Recognition of a Bacillota anti-sigma factor antagonist by a helical minibinder

The target is an anti-sigma factor antagonist from Bacillota. Its site is a mostly helical surface of aliphatic side chains, serines and glycines, bordered by arginines.

Target sequence: MDIRSEKVGDVLVVRVSGELDLATAGEFRHRVDADLDRFGSRDVVIDFSELGFLDSSGLGALLGRYRRVAERGGRVAVSGCAPHVRRVLELSGVMRIIACHPSVREAVAAFGGDTSSASGGGVP

Starting binder, 66 residues: PSVPEEFIEIVLAAVAGEGTSDELINEFKSAKESYKKEHPEEMDEEMEKRIDFLFGALKAFLKKSN

Computed backbone of the complex, before any changes:
Amino acid sequence: MDIRSEKVGDVLVVRVSGELDLATAGEFRHRVDADLDRFGSRDVVIDFSELGFLDSSGLGALLGRYRRVAERGGRVAVSGCAPHVRRVLELSGVMRIIACHPSVREAVAAFGGDTSSASGGGVP
Amino acid sequence: PSVPEEFIEIVLAAVAGEGTSDELINEFKSAKESYKKEHPEEMDEEMEKRIDFLFGALKAFLKKSN
Repeated sequence: MDIRSEKVGDVLVVRVSGELDLATAGEFRHRVDADLDRFGSRDVVIDFSELGFLDSSGLGALLGRYRRVAERGGRVAVSGCAPHVRRVLELSGVMRIIACHPSVREAVAAFGGDTSSASGGGVP
Repeated sequence: PSVPEEFIEIVLAAVAGEGTSDELINEFKSAKESYKKEHPEEMDEEMEKRIDFLFGALKAFLKKSN
């Protein structure tokens, strides 16, 4: 598993590559918490565009991040899910509380609320 | 079709910090047994796998609480 983080506007974007499962869930939890603090962000997009595998332990870790972020007054969304990952999130019902967007840009825009301006960079 | 709403509601309660781990795990087990009894035609192998996957996620969430 590889994790790369950046700030897009006021939103933390965490790109997860490889697998999110029992073996990697601990690192995922730690890195998201550390990067939220380091970047001073409340809202986070978990970018799954390079995620190849998600099991029930990985989903539990995602739910834990949702709770941690919500406790800090923030929101969590996911982006770029491959069809099999998206299907897991849909069929489990988790998308009721964690939105899945086609791209990071769209996820960040949804947090902004009003994105009628067509500015470059994808941040409202 | 996604997992019946009653199962995700238990997970949402857990995420909201409502109830103890033991209470939530027992509630999920009870809901599954009731659903199997009351809706046997809807509890096929694929639905049971989806419910069990969500239960695994609930247990993983509760074990780490983060």

All structures and binding outcomes here are computational estimates, and none has been measured.

At the start, the binder's first helix lays I8, L12 and V15 across target G93, V94, I97, L63, Y66 and R67, while its E5 and E9 pair with target R96. Its third helix sets R50 against target L91, F53 and A57 against target L59, F61 against target L63, and K64 against target R29. Each round alters the working design, the best one so far. Changes always refer to binder residues.

Round 1. Computed against the working design, A14→P + N66→H is strongly negative for binding. In the first helix, P14 forms a backbone hydrogen bond to target R67, but the terminal H66 loses a faint contact with target R68, and binder S2 and V3 release target L91. Proline may distort the helix, though its effect is not isolated. Neither change is kept.

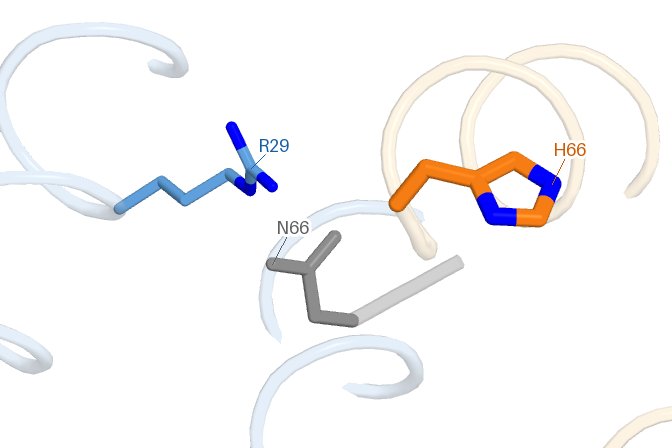
N66→H near target R29, with the old binder laid onto the new pose; old side chains are gray, new ones orange and target residues blue. These views use one predicted model apiece and draw its polar contacts as dashes; the text follows the consensus of the predictions, so the two can differ.

Round 2. The predicted effect of V15→I + F61→K is much reduced target engagement. Binder I15 still meets target L63 and R67, but K61 finds no lasting partner where phenylalanine covered target L63, G64 and R67. The pose shifts, and binder A57 leaves target L59. Trading a ring for a positive charge beside leucine and arginine is the likelier cause. The pair is dropped.

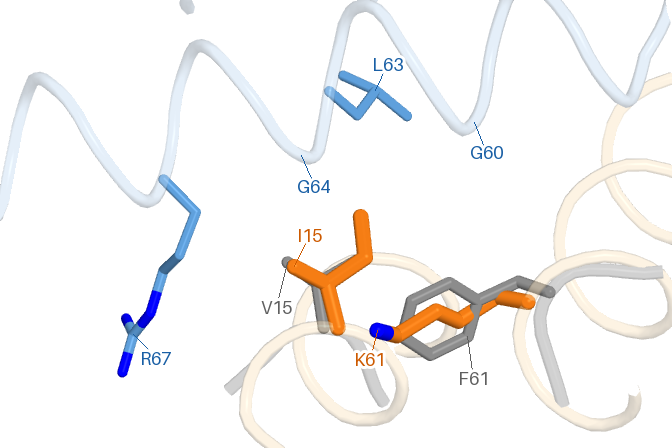
V15→I + F61→K beside target G60, L63, G64 and R67, with the old binder laid onto the new pose.

Round 3. In the computation, V15→S + L54→R + A60→V + F61→L is predicted to weaken binding greatly. No reliable pose emerges, and the set is discarded. Binder V15 and F61 had shared target L63, so a polar serine and a smaller leucine may leave it poorly covered. Binder R54 also brings charge near target V94.

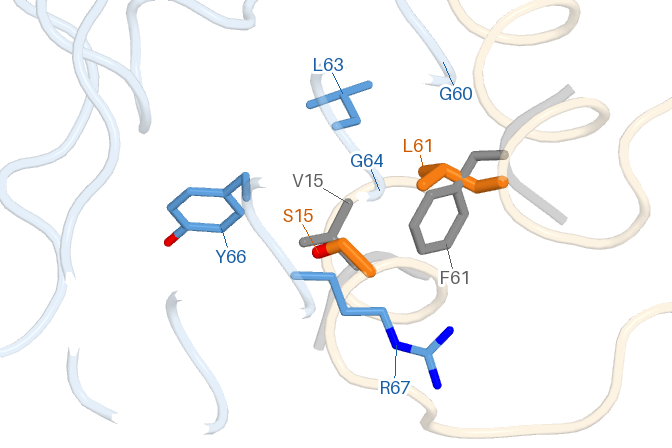
V15→S + F61→L with target G60, L63, G64, Y66 and R67.

Round 4. Relative to the working design, S2→K + V15→R + G17→A + G56→P is modelled as far worse. The binder cannot be placed with confidence. Arginine at position 15 may be repelled by target R67, which valine had touched, and proline may disrupt the third helix near target S56. The starting sequence stays.

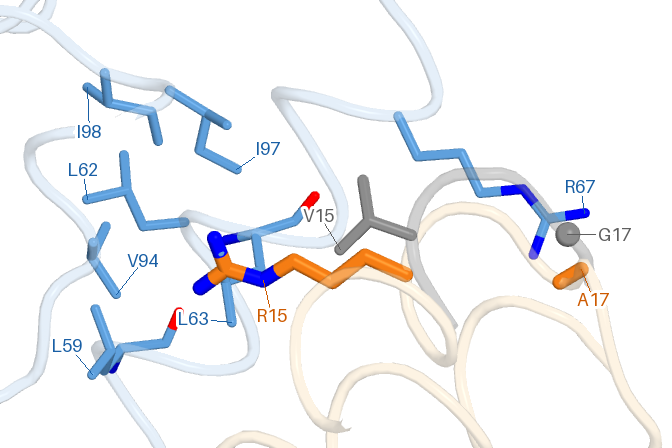
V15→R + G17→A laid onto the earlier pose, near target L63, R67 and I97.

Round 5. If E9→L is made, the binder is expected to bind better. The first helix gives up a salt bridge to target R96, and the leucine finds no regular partner. Its neighbours I8 and V11, however, now rest against target I97. The benefit therefore seems indirect: an exposed ion pair is often worth little in water, and the helix may settle better without this one. L9 is carried forward.

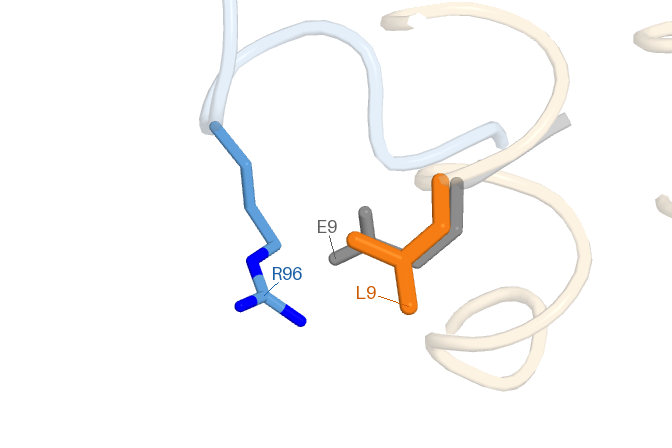
E9→L beside target R96.

Round 6. The computed result for V11→F + R50→K + F53→H + A57→V is strongly negative for binding. No dependable complex is found, and nothing is kept. Binder F53 had nestled among target D55, S56, L59 and V88, with binder A57 alongside. Histidine is more polar, and the larger residues at 11 and 57 may crowd the interface, but these effects cannot be separated.

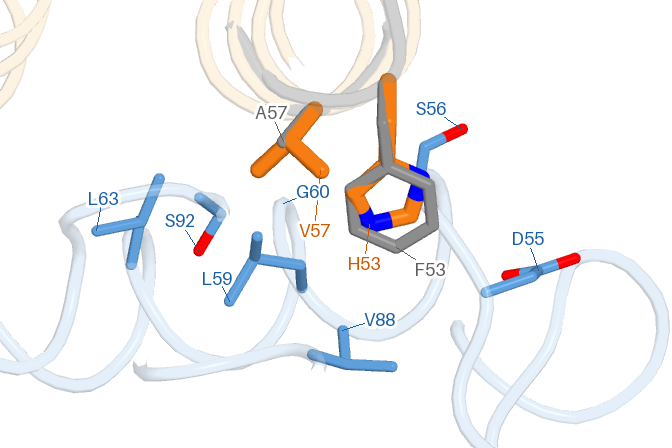
F53→H + A57→V laid onto the earlier pose, near target D55, S56, L59 and V88.

Round 7. With F53→W + F61→L, predicted engagement falls below that of the working design. Tryptophan keeps the old ring's partners and adds target S92. Leucine retains target L63 but lets go of G60, G64 and R67, suggesting that a flat ring covers this glycine-rich surface better. New hydrogen bonds from the binder's tail to target R29 and R65 do not compensate, and the pair is dropped.

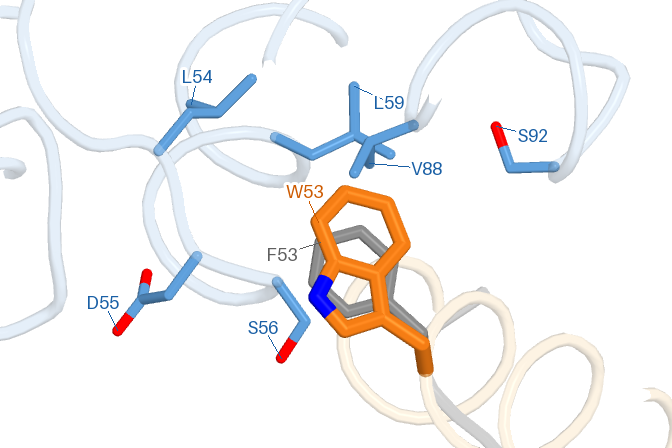
F53→W among target D55, S56, L59, V88 and S92.

Round 8. The set E5→L + I8→V + L12→I + F53→G is predicted to weaken binding. Binder V8 and I12 still reach target I97, while L5 touches target R96 without the former salt bridge. Glycine at 53 leaves only a backbone hydrogen bond to target S56. Uncovering target L59 and V88 plausibly contributes to the loss, and the set is rejected.

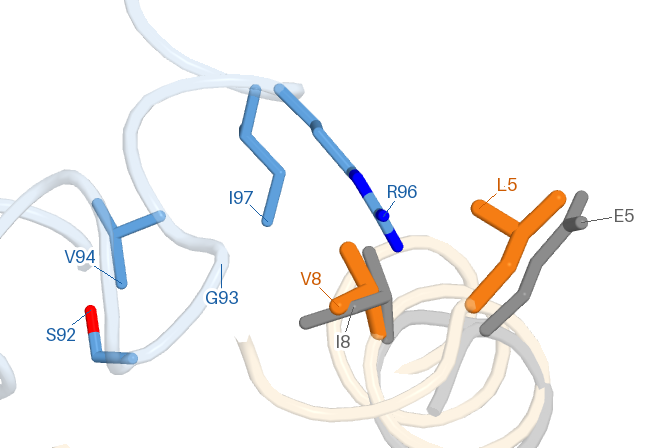
I8→V + E5→L with target G93, R96 and I97.

Round 9. Against the working design, V3→M + E27→Q + G56→K + K64→Y is modelled as better. Binder M3 stays against target S92, while its backbone hydrogen bond moves from target L91 to R96. Binder S2 leaves target L91, whose backbone now accepts a hydrogen bond from binder R50. Y64 meets target R29 without lysine's like charge, which may help. Binder K56 only grazes target S56, and binder Q27 has no steady partner. All four are kept and share the credit.

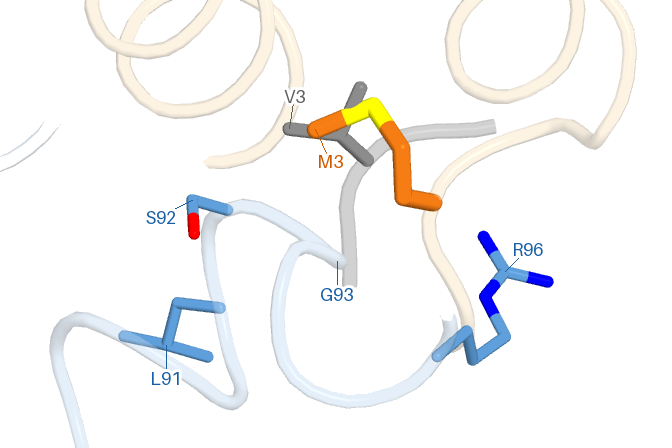
V3→M beside target L91, S92, G93 and R96.

Round 10. If L54→F is made, the binder is expected to bind far less well. Leucine in the third helix had only brushed target S92 and V94, whereas the ring presses on S92. Binder V15 gains a backbone hydrogen bond to target R67, but binder M3, I8 and R50 lose their links to target R96, I97 and the L91 backbone, respectively. The added bulk seems to unseat its surroundings, and leucine stays.

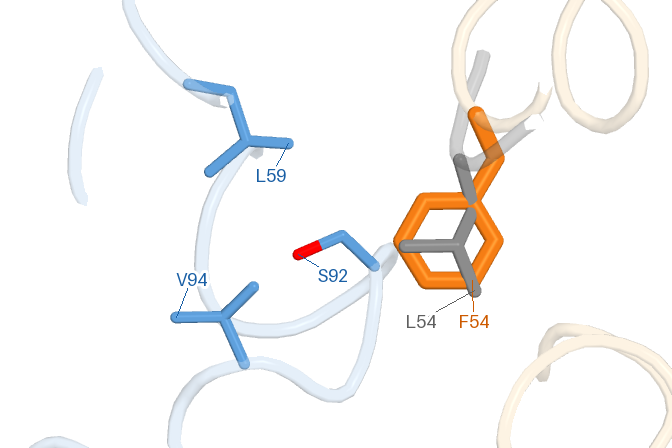
L54→F with target L59, S92 and V94.

Round 11. Computed against the working design, M3→F + G17→A + F53→Y + Y64→F is strongly negative for binding. Binder F3 adds contact with target G93, binder F64 reaches target L22 and A25, and binder Y53 hydrogen-bonds to the backbone of target S56. Position 53 loses target S92, and binder A57 loses target S56. The contacts hardly explain so large a fall, though burying a hydroxyl may be costly. None is kept.

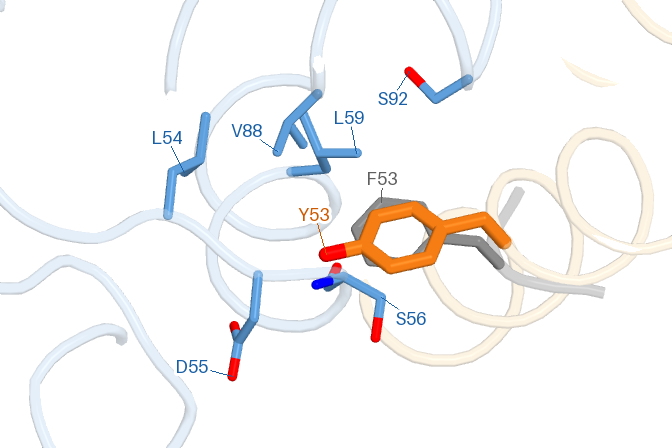
F53→Y among target D55, S56, L59, V88 and S92.

Round 12. The modelled effect of F53→H + A57→R + F61→D + Y64→W is a steep drop in engagement. The variant has no trustworthy pose and is discarded. Its third helix offers polar or charged groups where nonpolar ones had covered target L59, V88 and L63, and stripping water from such groups is probably too expensive.

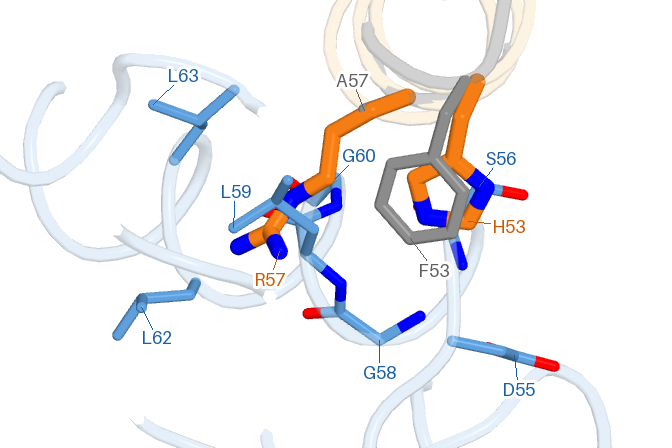
F53→H + A57→R laid onto the earlier pose, near target D55, S56, L59 and L63.

Round 13. On its own, R50→T is predicted to weaken binding. Threonine still touches target L91 but lacks arginine's hydrogen bond to its backbone. Although binder L54 closes on target S92, binder M3 loses target S92 and R96, and binder I8 leaves target I97. The long side chain may help to position this whole end of the interface. Arginine is retained.

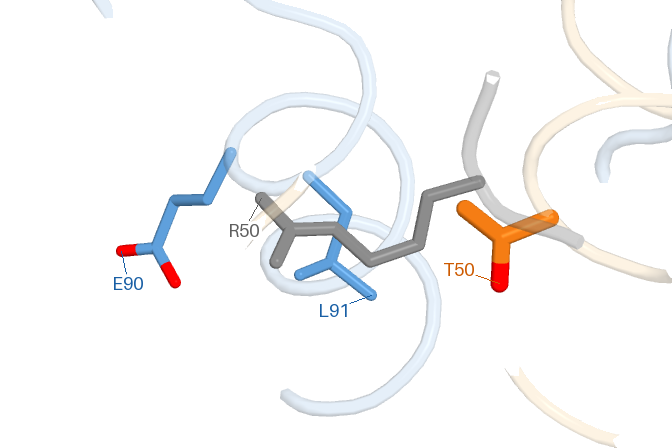
R50→T beside target E90 and L91.

Round 14. Compared with the working design, M3→E + P4→G + V15→I + S65→L is computed to be far worse. Binder I15 and L65 add contacts around target R67, but E3 and G4 in the binder's opening loop make no lasting contact. Binder I8 and V11 leave target I97, and V11 also leaves target L63. A charged, more flexible loop may loosen the first helix. The set is dropped.

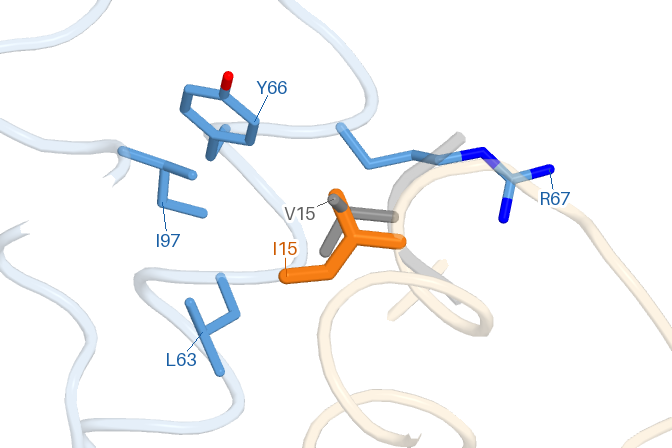
V15→I with target L63, Y66, R67 and I97.

Round 15. If R50→I is made, weaker binding is expected. Like threonine, isoleucine lies against target L91 without the hydrogen bond. Again binder M3 loses its bond to target R96 and binder I8 leaves target I97, while binder V11 also slips off target L63. Nonpolar contact alone apparently cannot replace arginine, which stays.

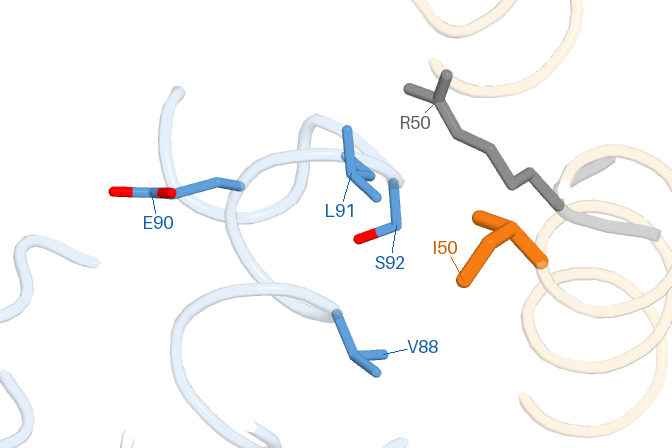
R50→I near target V88, E90, L91 and S92.

Round 16. The computed result for A14→L + R50→D + F53→L + Y64→H is strongly negative for binding. No convincing pose remains, and the set is rejected. A short acid replaces the arginine beside target L91, and the ring against target L59 and V88 disappears. Either could matter, as could extra bulk at binder position 14 beside target R67.

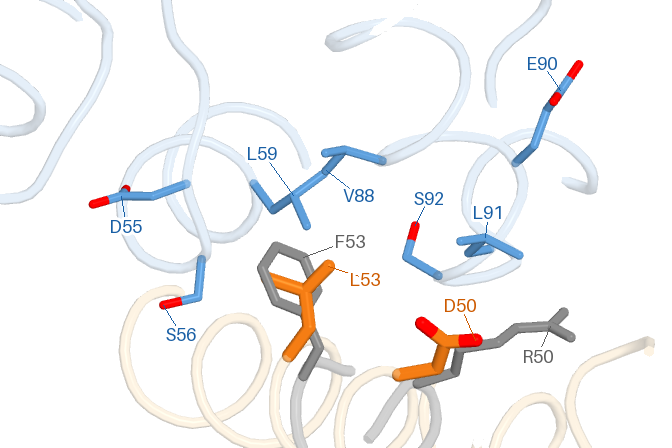
F53→L + R50→D with target S56, L59, V88, E90 and L91.

Round 17. With A57→E, predicted engagement is sharply reduced. This change alone leaves the binder without a reliable placement. Alanine had fitted against target S56 and L59, between binder F53 and F61. There is probably neither room for glutamate nor a partner for its buried charge, and alanine stays.

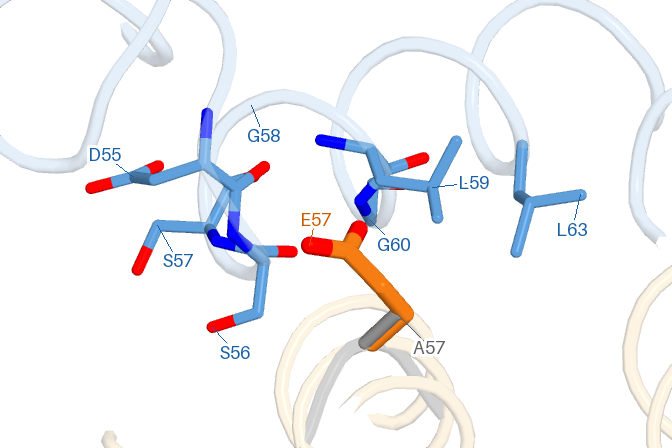
A57→E laid onto the earlier pose, near target D55, S56, L59 and G60.

Round 18. In the computation, E5→I + S65→D is predicted to strengthen binding. At the end of the third helix, serine had only skimmed target G64; aspartate rests on it and forms salt bridges with target R29 and R65. Binder N66 gains a hydrogen bond to target R67, while position 5, by now unengaged, makes slight contact with target R96. Binder R50 loses its hydrogen bond to target L91, so that bond appears dispensable. Charge pairing is the likeliest benefit, though it is not isolated. Both changes are kept.

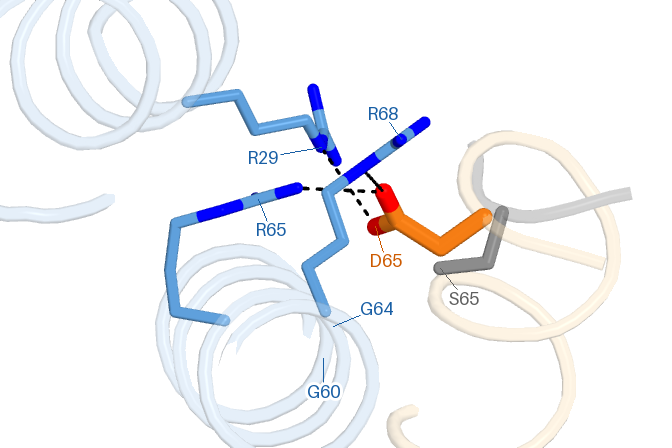
S65→D with target R29, G64, R65 and R68.

Round 19. Against the working design, L54→E + A60→G + F61→L + D65→S is modelled as far worse. The binder has no well-defined pose, and the set is discarded. It removes the acid that paired with target R29 and R65 and the ring that covered target L63. It also puts a charge near target V94 and a flexible glycine in the third helix, and any of these may contribute.

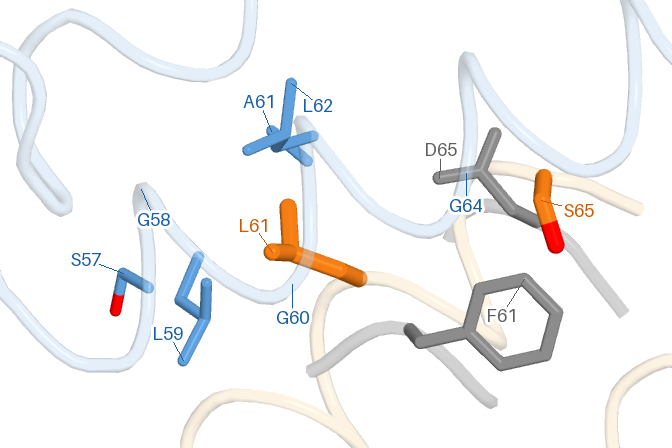
F61→L + D65→S laid onto the earlier pose, near target L59, G60 and G64.

The best design overall comes from round 18 and carries V3→M + E5→I + E9→L + E27→Q + G56→K + K64→Y + S65→D. It is predicted to bind far better than the start, with a confidently modelled interface.

Final sequence: PSMPIEFILIVLAAVAGEGTSDELINQFKSAKESYKKEHPEEMDEEMEKRIDFLFKALKAFLKYDN

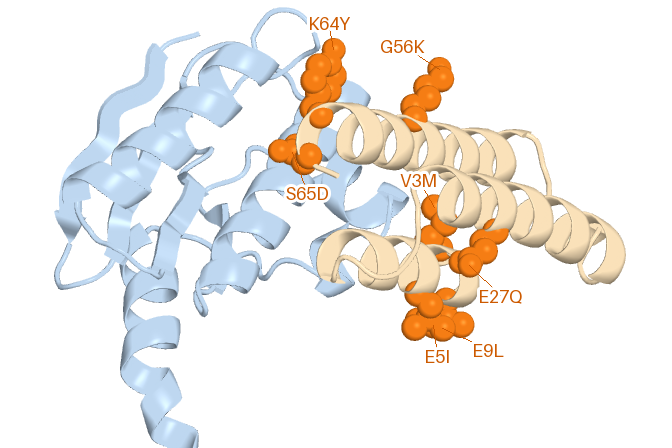
The whole final complex, with the target pale blue, the binder pale orange and side chains that differ from the start as orange spheres.

The predictions favor a closely fitted, nonpolar centre on the binder's third helix: phenylalanine at 53 against target L59 and V88, alanine at 57 against target S56 and L59, and phenylalanine at 61 over target G60, L63 and G64. Single changes support keeping binder A57, L54 and R50, whereas the case for the two rings rests on combined changes. On the first helix, aliphatic side chains at 8, 11, 12 and 15 cover target I97 and L63, and methionine at 3 holds the opening loop against target S92.

At the rim, the favored design offers tyrosine at 64 to target R29 and aspartate at 65 to target R29 and R65. Not every target arginine needs an acid, since leucine is preferred to a salt-bridging glutamate at binder position 9. The predictions argue against charge at 57, aromatic bulk at 54 and short branched residues at 50. Less directly, they also disfavor polar replacements at 15, 53 and 61, and proline within the contacting helices.